Interviewer: This site on the tail protein of Candidatus Dojkabacteria bacterium mixes hydrophobic side chains with arginines and acidic residues, so a binder must cover a greasy surface while accommodating both kinds of charge. Ours is a helical minibinder of 73 residues.

The target sequence is: MGRSNIHAELHQGQESLNDPGDAGTIIVDKDLQMCEMVSGESAETRTLKAPTRAGIRLALRLLTDGGGEIIVHAAEGFNRDEETDATFADAGDLLSLISVTTTTGYRWEVIDGNIGVTLA

The starting binder is: SEPLLSAEQIIEQLAELERRVRARPAVLSDSARDAILHAIADIKADPDGDPRGNQTVIRHLRRVFLRNLRKAQ

Predicted structure:
Amino acid sequence: MGRSNIHAELHQGQESLNDPGDAGTIIVDKDLQMCEMVSGESAETRTLKAPTRAGIRLALRLLTDGGGEIIVHAAEGFNRDEETDATFADAGDLLSLISVTTTTGYRWEVIDGNIGVTLA
Amino acid sequence: SEPLLSAEQIIEQLAELERRVRARPAVLSDSARDAILHAIADIKADPDGDPRGNQTVIRHLRRVFLRNLRKAQ
Repeated sequence: MGRSNIHAELHQGQESLNDPGDAGTIIVDKDLQMCEMVSGESAETRTLKAPTRAGIRLALRLLTDGGGEIIVHAAEGFNRDEETDATFADAGDLLSLISVTTTTGYRWEVIDGNIGVTLA
Repeated sequence: SEPLLSAEQIIEQLAELERRVRARPAVLSDSARDAILHAIADIKADPDGDPRGNQTVIRHLRRVFLRNLRKAQ
């Protein structure tokens, strides 16, 4: 297969980050982590803490879809401050992120790394 | 560890990447192109704020662009 995939390259060498569960907080303190989430039958949330520096790479994936959606909330926004919610509805939904500097701190950015996730 | 780039070197690398991205707008999807240009603008606004992190971001942006360029050819 000659096809190149940004998601495969972004996930090379990744370590697993535990899914904190409904209403849990995702804290990322290392580069190249993957958080694989499992939804139940009801709607769930997660809070994604702001990054502490630029250049941290993170992947969020819905591994198992129990029927309910998971909304991941980032108070600083994804890409922009008005897009604070990432909704994962189907197994295989993937959001690949990198942290960047802003004037007020750091924010998670989606750069060619969204498969199936609704940002709002 | 990799030597830190100066703010001037960061600005030069961002200018080169921005030029390439804008010269070939069809290489990236609209959303990916907008995201890269947005990230470039954010780093330009404070190139000294996190120079090691910014270097990692620039390397990542360049990698994303080059990967898409290969697919377009």

Designer: Every structure here is a prediction, and every effect on binding is computed from those structures rather than measured.

Interviewer: In the binder's second helix, Ala35 rests against target Ile111, while Ala39 has no consistent partner. What does Ala35Leu+Ala39Ile do?

Designer: Predicted binding is about the same, so the starting design remains the current lead. Leu35 reaches target Arg80, Glu109 and Ile111, and Ile39 meets target Val100 and Glu109. However, the binder's third helix loses contacts with target Ile98, Ile111 and Asp112, which may cancel the gain.

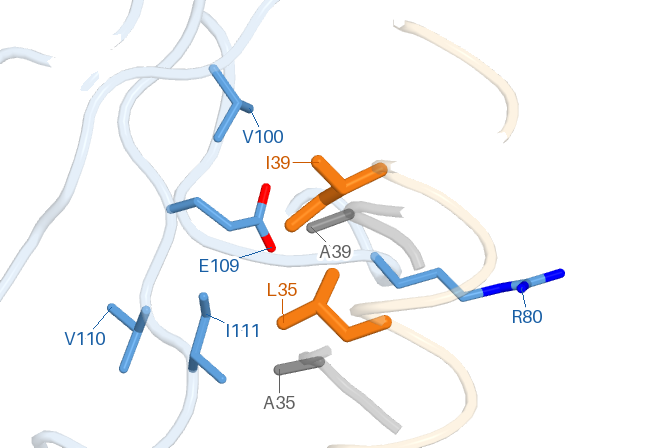
Ala35Leu+Ala39Ile near target Arg80, Val100, Glu109 and Ile111, with old side chains gray, new ones orange and target residues blue. Dashes in these pictures mark polar contacts in a single prediction; the text follows the consensus of the predictions, so the two can differ.

Interviewer: Binder Ile36 touches target Ile111, and Asp50, in a binder loop, hydrogen-bonds to target Tyr106 and the Ala54 backbone. What about Ile36Val+Asp50Gln?

Designer: That mutant is predicted to bind more weakly and is dropped. Val36 only grazes Ile111. Gln50 keeps the Tyr106 bond and touches target Arg53, but loses the backbone bond. Either loss could be responsible.

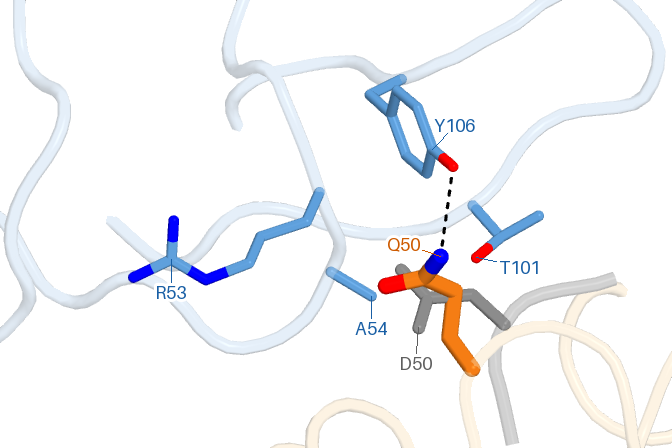
Asp50Gln beside target Arg53, Ala54 and Tyr106.

Interviewer: His60, in the binder's third helix, lies against target Ile98. How does His60Asn fare?

Designer: It is predicted to diminish binding greatly, so histidine stays. No reliable bound arrangement emerges, but the smaller, polar asparagine may cover Ile98 poorly.

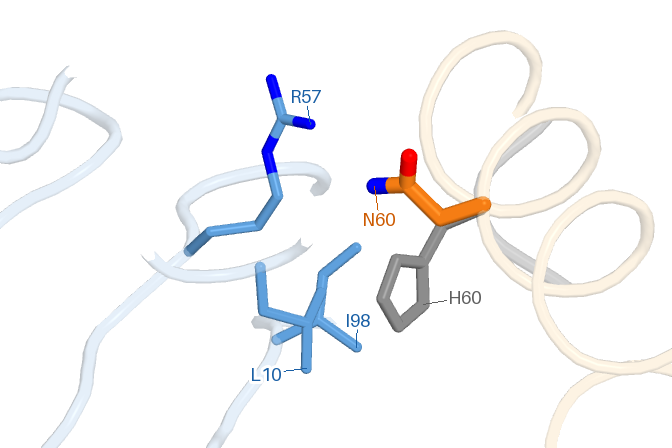
His60Asn overlaid on the earlier pose, near target Leu10, Arg57 and Ile98.

Interviewer: On the same helix, Arg63 sits close to another positive charge, target Arg57. What happens with Arg63Phe?

Designer: The mutant is expected to be a far weaker binder and is set aside. Its placement is uncertain, so contacts cannot explain why. Although the change removes a possible repulsion, an aromatic ring may be ill suited to this charged area.

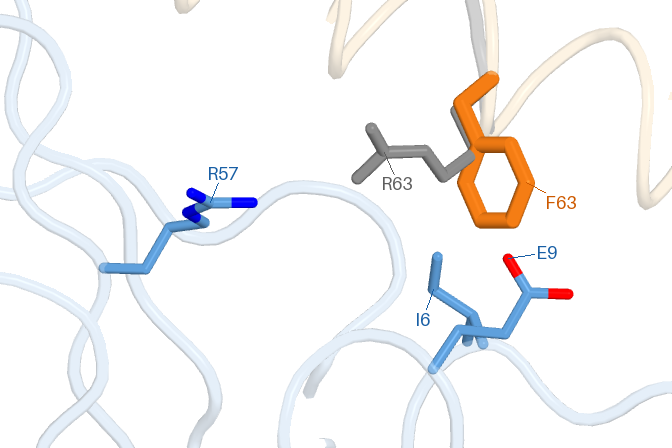
Arg63Phe overlaid on the earlier pose, near target Ile6, Glu9 and Arg57.

Interviewer: Neighboring binder residue Val64 leans on target Asp112. And Val64Ser?

Designer: It is predicted to bind more weakly, so valine remains. Serine hydrogen-bonds to Asp112 and touches target Ile111, but binder Ala35 and Ile36 lose Ile111, and binder Asn68 loses its bond to Asp112. The new hydrogen bond apparently does not repay those losses.

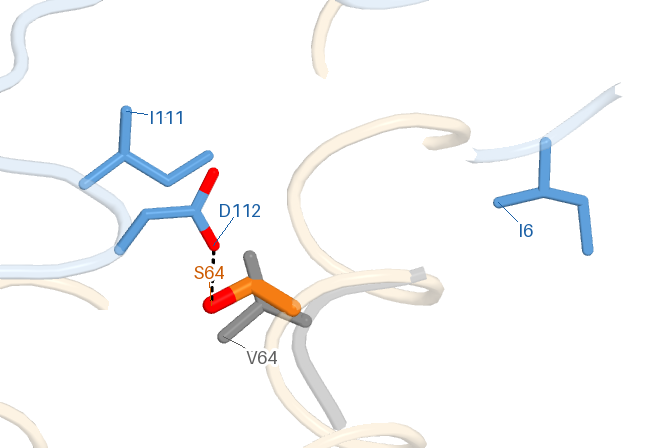
Val64Ser beside target Ile6, Ile111 and Asp112.

Interviewer: Ala32, in the binder's second helix, also touches target Asp112. What does Ala32Asn do?

Designer: It is predicted to boost binding, and this mutant becomes the current lead. Asn32 hydrogen-bonds to both the backbone and side chain of Asp112. An amide can donate and accept hydrogen bonds, which probably suits this target loop well enough to outweigh binder Ala35 slipping off Ile111.

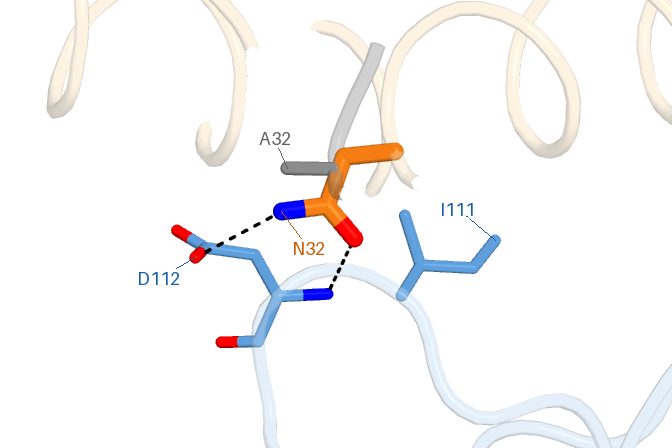
Ala32Asn beside target Ile111 and Asp112.

Interviewer: Now binder Asn32 and Val64 contact target Asp112, binder Arg67 forms a salt bridge with it, and binder Asp50 bonds to target Ala54. What about Asn32Ser+Asp50Tyr+Val64Thr+Arg67Glu?

Designer: Together they are predicted to diminish binding sharply, and none is kept. There is no dependable pose to inspect. Glu67 might repel Asp112, and the changes at 32 and 50 might break hydrogen bonds, but the effects cannot be separated.

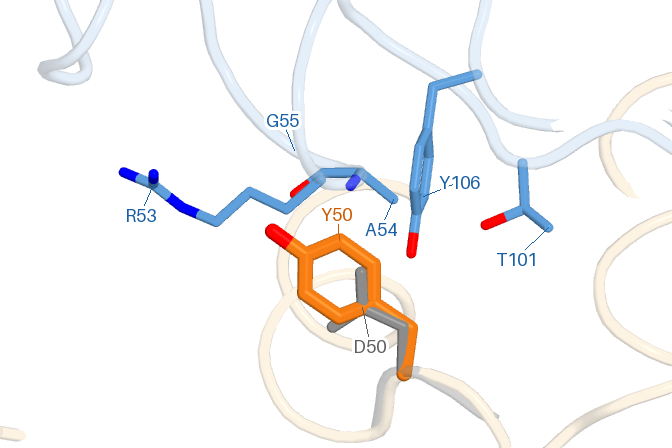
Asp50Tyr overlaid on the earlier pose, near target Arg53, Ala54 and Tyr106.

Interviewer: What about Asp50Glu alone, lengthening the side chain that bonds to the target's Ala54 backbone?

Designer: Predicted binding is essentially unchanged, and Asp50 stays. Glutamate preserves that bond, hydrogen-bonds to target Tyr106 and touches target Arg53. Either acid seems able to serve here.

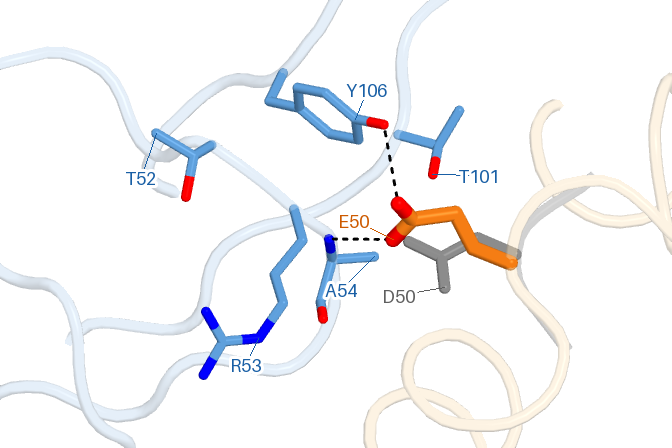
Asp50Glu beside target Arg53, Ala54 and Tyr106.

Interviewer: In the binder's third helix, Val57 nestles among target Ala54, Ile98 and Val100, while Arg67 pairs with target Asp112. How does Val57His+Arg67Lys fare?

Designer: It is predicted to bind far more weakly and is discarded. The complex is too uncertain to read. A bulkier, polar histidine may fit the hydrophobic patch badly, though lysine could also contribute despite keeping the charge.

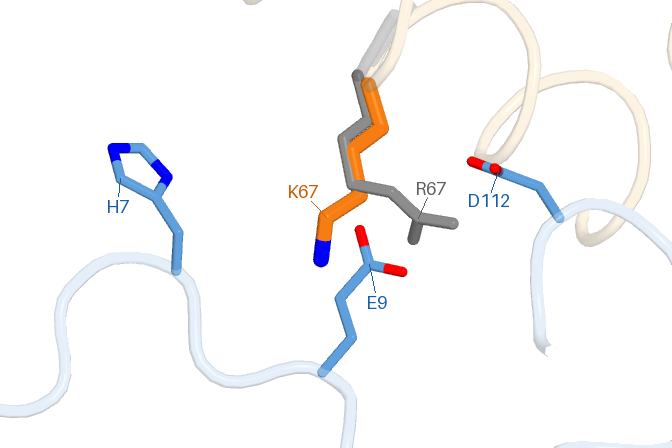
Arg67Lys overlaid on the earlier pose, near target His7, Glu9 and Asp112.

Interviewer: Farther along that helix, Arg70 has no lasting target contact. And Arg70Lys?

Designer: Binding is expected to stay level, so the current lead stands. Binder Val64 picks up target Ile111, but lysine finds no steady partner either, suggesting that this position contributes little.

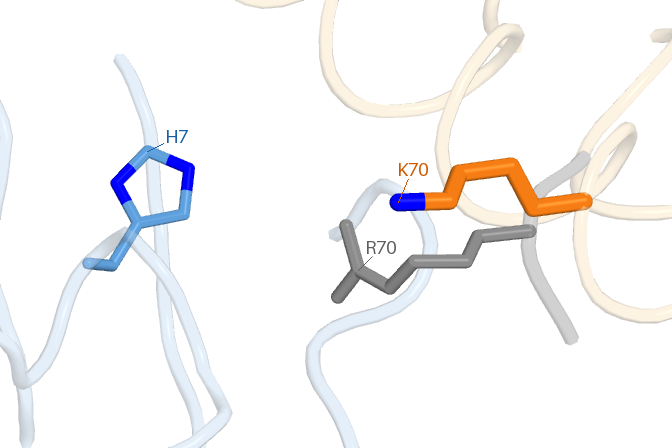
Arg70Lys near target His7.

Interviewer: Gly53, early in the binder's third helix, just brushes target Ala54 and Gly55. What does Gly53Gln do?

Designer: The change is predicted to diminish binding greatly and is not retained. No trustworthy placement results. Glycine may allow a close approach that leaves no room for a side chain, or a backbone shape that other residues resist.

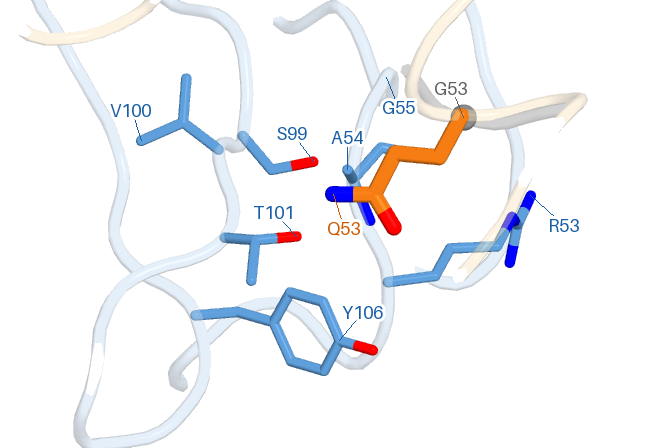
Gly53Gln overlaid on the earlier pose, near target Ala54, Gly55 and Thr101.

Interviewer: Ala41, in the binder's second helix, has no regular target contact, and Leu61, in the third, skims target Ile111. What about Ala41Glu+Leu61Met?

Designer: This mutant is predicted to bind more tightly and becomes the current lead. Met61 settles against Ile111, as do binder His60 and Val64, while Glu41 has no steady target partner. Flexible methionine plausibly improves the fit, although its effect is not isolated from that of Glu41.

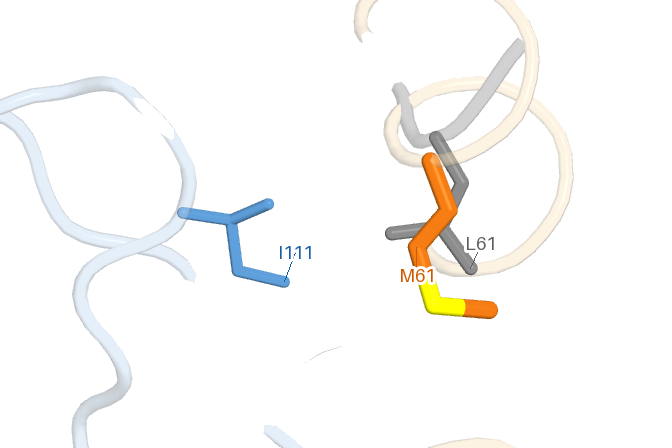
Leu61Met beside target Ile111.

Interviewer: Binder Gly53 still lightly touches target Ala54 and Gly55. How does Gly53Arg fare?

Designer: It is expected to give a much weaker binder, so glycine stays. Again the bound arrangement is unresolved. As with glutamine, crowding or backbone strain is a reasonable guess.

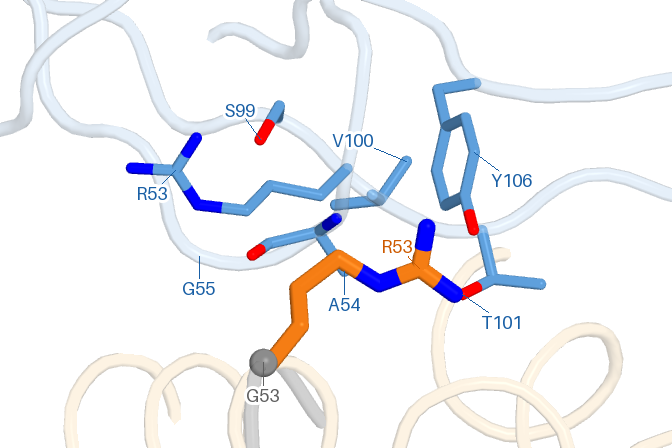
Binder Gly53Arg overlaid on the earlier pose, near target Arg53, Ala54 and Gly55.

Interviewer: Consider Ala7Pro+His38Ile+Gly53Asp+His60Phe. In the binder, first-helix Ala7 has no steady target contact, second-helix His38 touches target Arg80, Gly53 grazes target Ala54 and Gly55, and His60 meets target Ile6, Ile98 and Ile111. What happens?

Designer: The mutant is predicted to bind far more weakly, and the current lead holds. Without a credible pose, the cause is open. Losing Gly53 fits the earlier pattern, but proline can disrupt a helix, and either histidine change might matter.

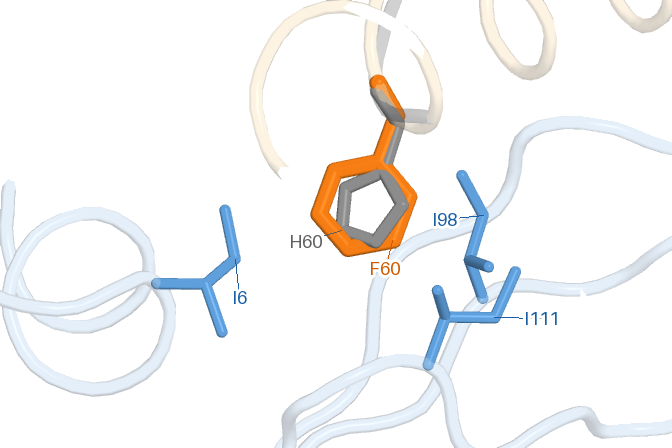
His60Phe overlaid on the earlier pose, near target Ile6, Ile98 and Ile111.

Interviewer: And Ala15Asp+Asp46Asn+His60Phe+Lys71Arg? His60 touches those same isoleucines, while the binder's first-helix Ala15, loop Asp46 and third-helix Lys71 lack steady target contacts.

Designer: This combination is expected to be a stronger binder and becomes the current lead. Phe60 lies against target Ile98 and Ile111, Arg71 only brushes target Asp112, and the other two make no consistent contact. A nonpolar ring on the isoleucines is the likeliest explanation, though it is not tested alone. Phenylalanine at 60 is at least tolerated, which shifts suspicion in the previous mutant toward its other changes.

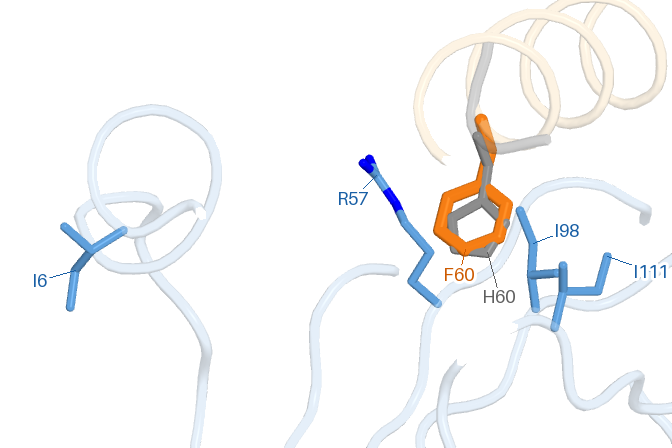
His60Phe beside target Ile6, Arg57, Ile98 and Ile111.

Interviewer: With binder Arg71 just reaching target Asp112, what does Arg71Tyr do?

Designer: It leaves predicted binding much the same, so arginine stays. Tyrosine rests against target Arg3 instead, a contact near the binder's end that seems to add little.

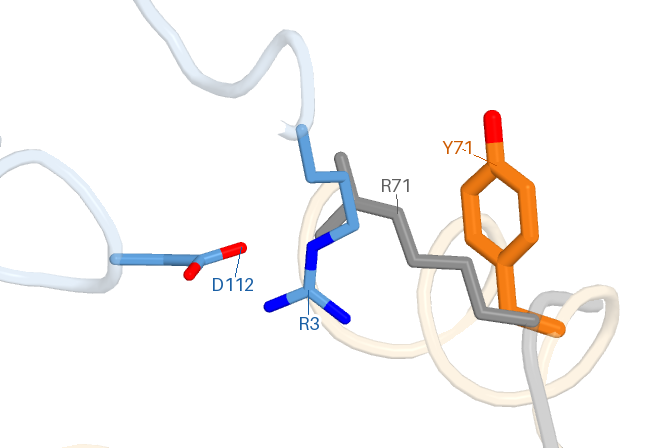
Arg71Tyr near target Arg3 and Asp112.

Interviewer: Which design is best overall?

Designer: The one carrying Ala15Asp+Ala32Asn+Ala41Glu+Asp46Asn+His60Phe+Leu61Met+Lys71Arg. It is predicted to bind far more tightly than the starting design, and its interface is modelled with confidence.

Its sequence is: SEPLLSAEQIIEQLDELERRVRARPAVLSDSNRDAILHAIEDIKANPDGDPRGNQTVIRFMRRVFLRNLRRAQ

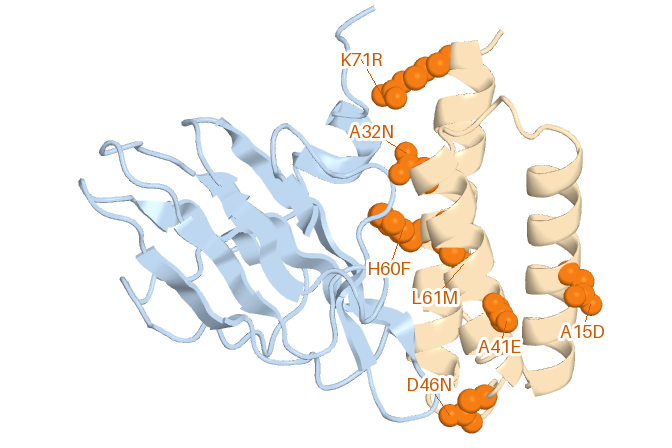
The whole final complex, with the target pale blue, the binder pale orange and side chains that differ from the start as orange spheres.

Interviewer: So what does this target want from a binder?

Designer: The predictions favor a hydrophobic center. Binder Val57 sits on target Ala54, Ile98 and Val100, Phe60 spans target Ile98 and Ile111, and binder Ile36, Met61 and Val64 gather around Ile111.

Around that center, they favor matched polar groups. The clearest is an amide at binder position 32, bonding to target Asp112, which binder Asn68 also holds. Either acid at binder position 50 can engage target Tyr106 and the Ala54 backbone. In the final model, salt bridges join binder Asp42 to target Arg107 and binder Arg67 to target Glu9.

They also favor keeping binder Gly53 and Arg63, and avoiding small polar residues such as asparagine at 60 or serine at 64. Histidine at 57 and charge reversal at 67 are suspect, though each appears only alongside other changes. Extra bulk at 35, 39 or 71 brings no predicted gain, so a new contact should always be weighed against what the interface gives up.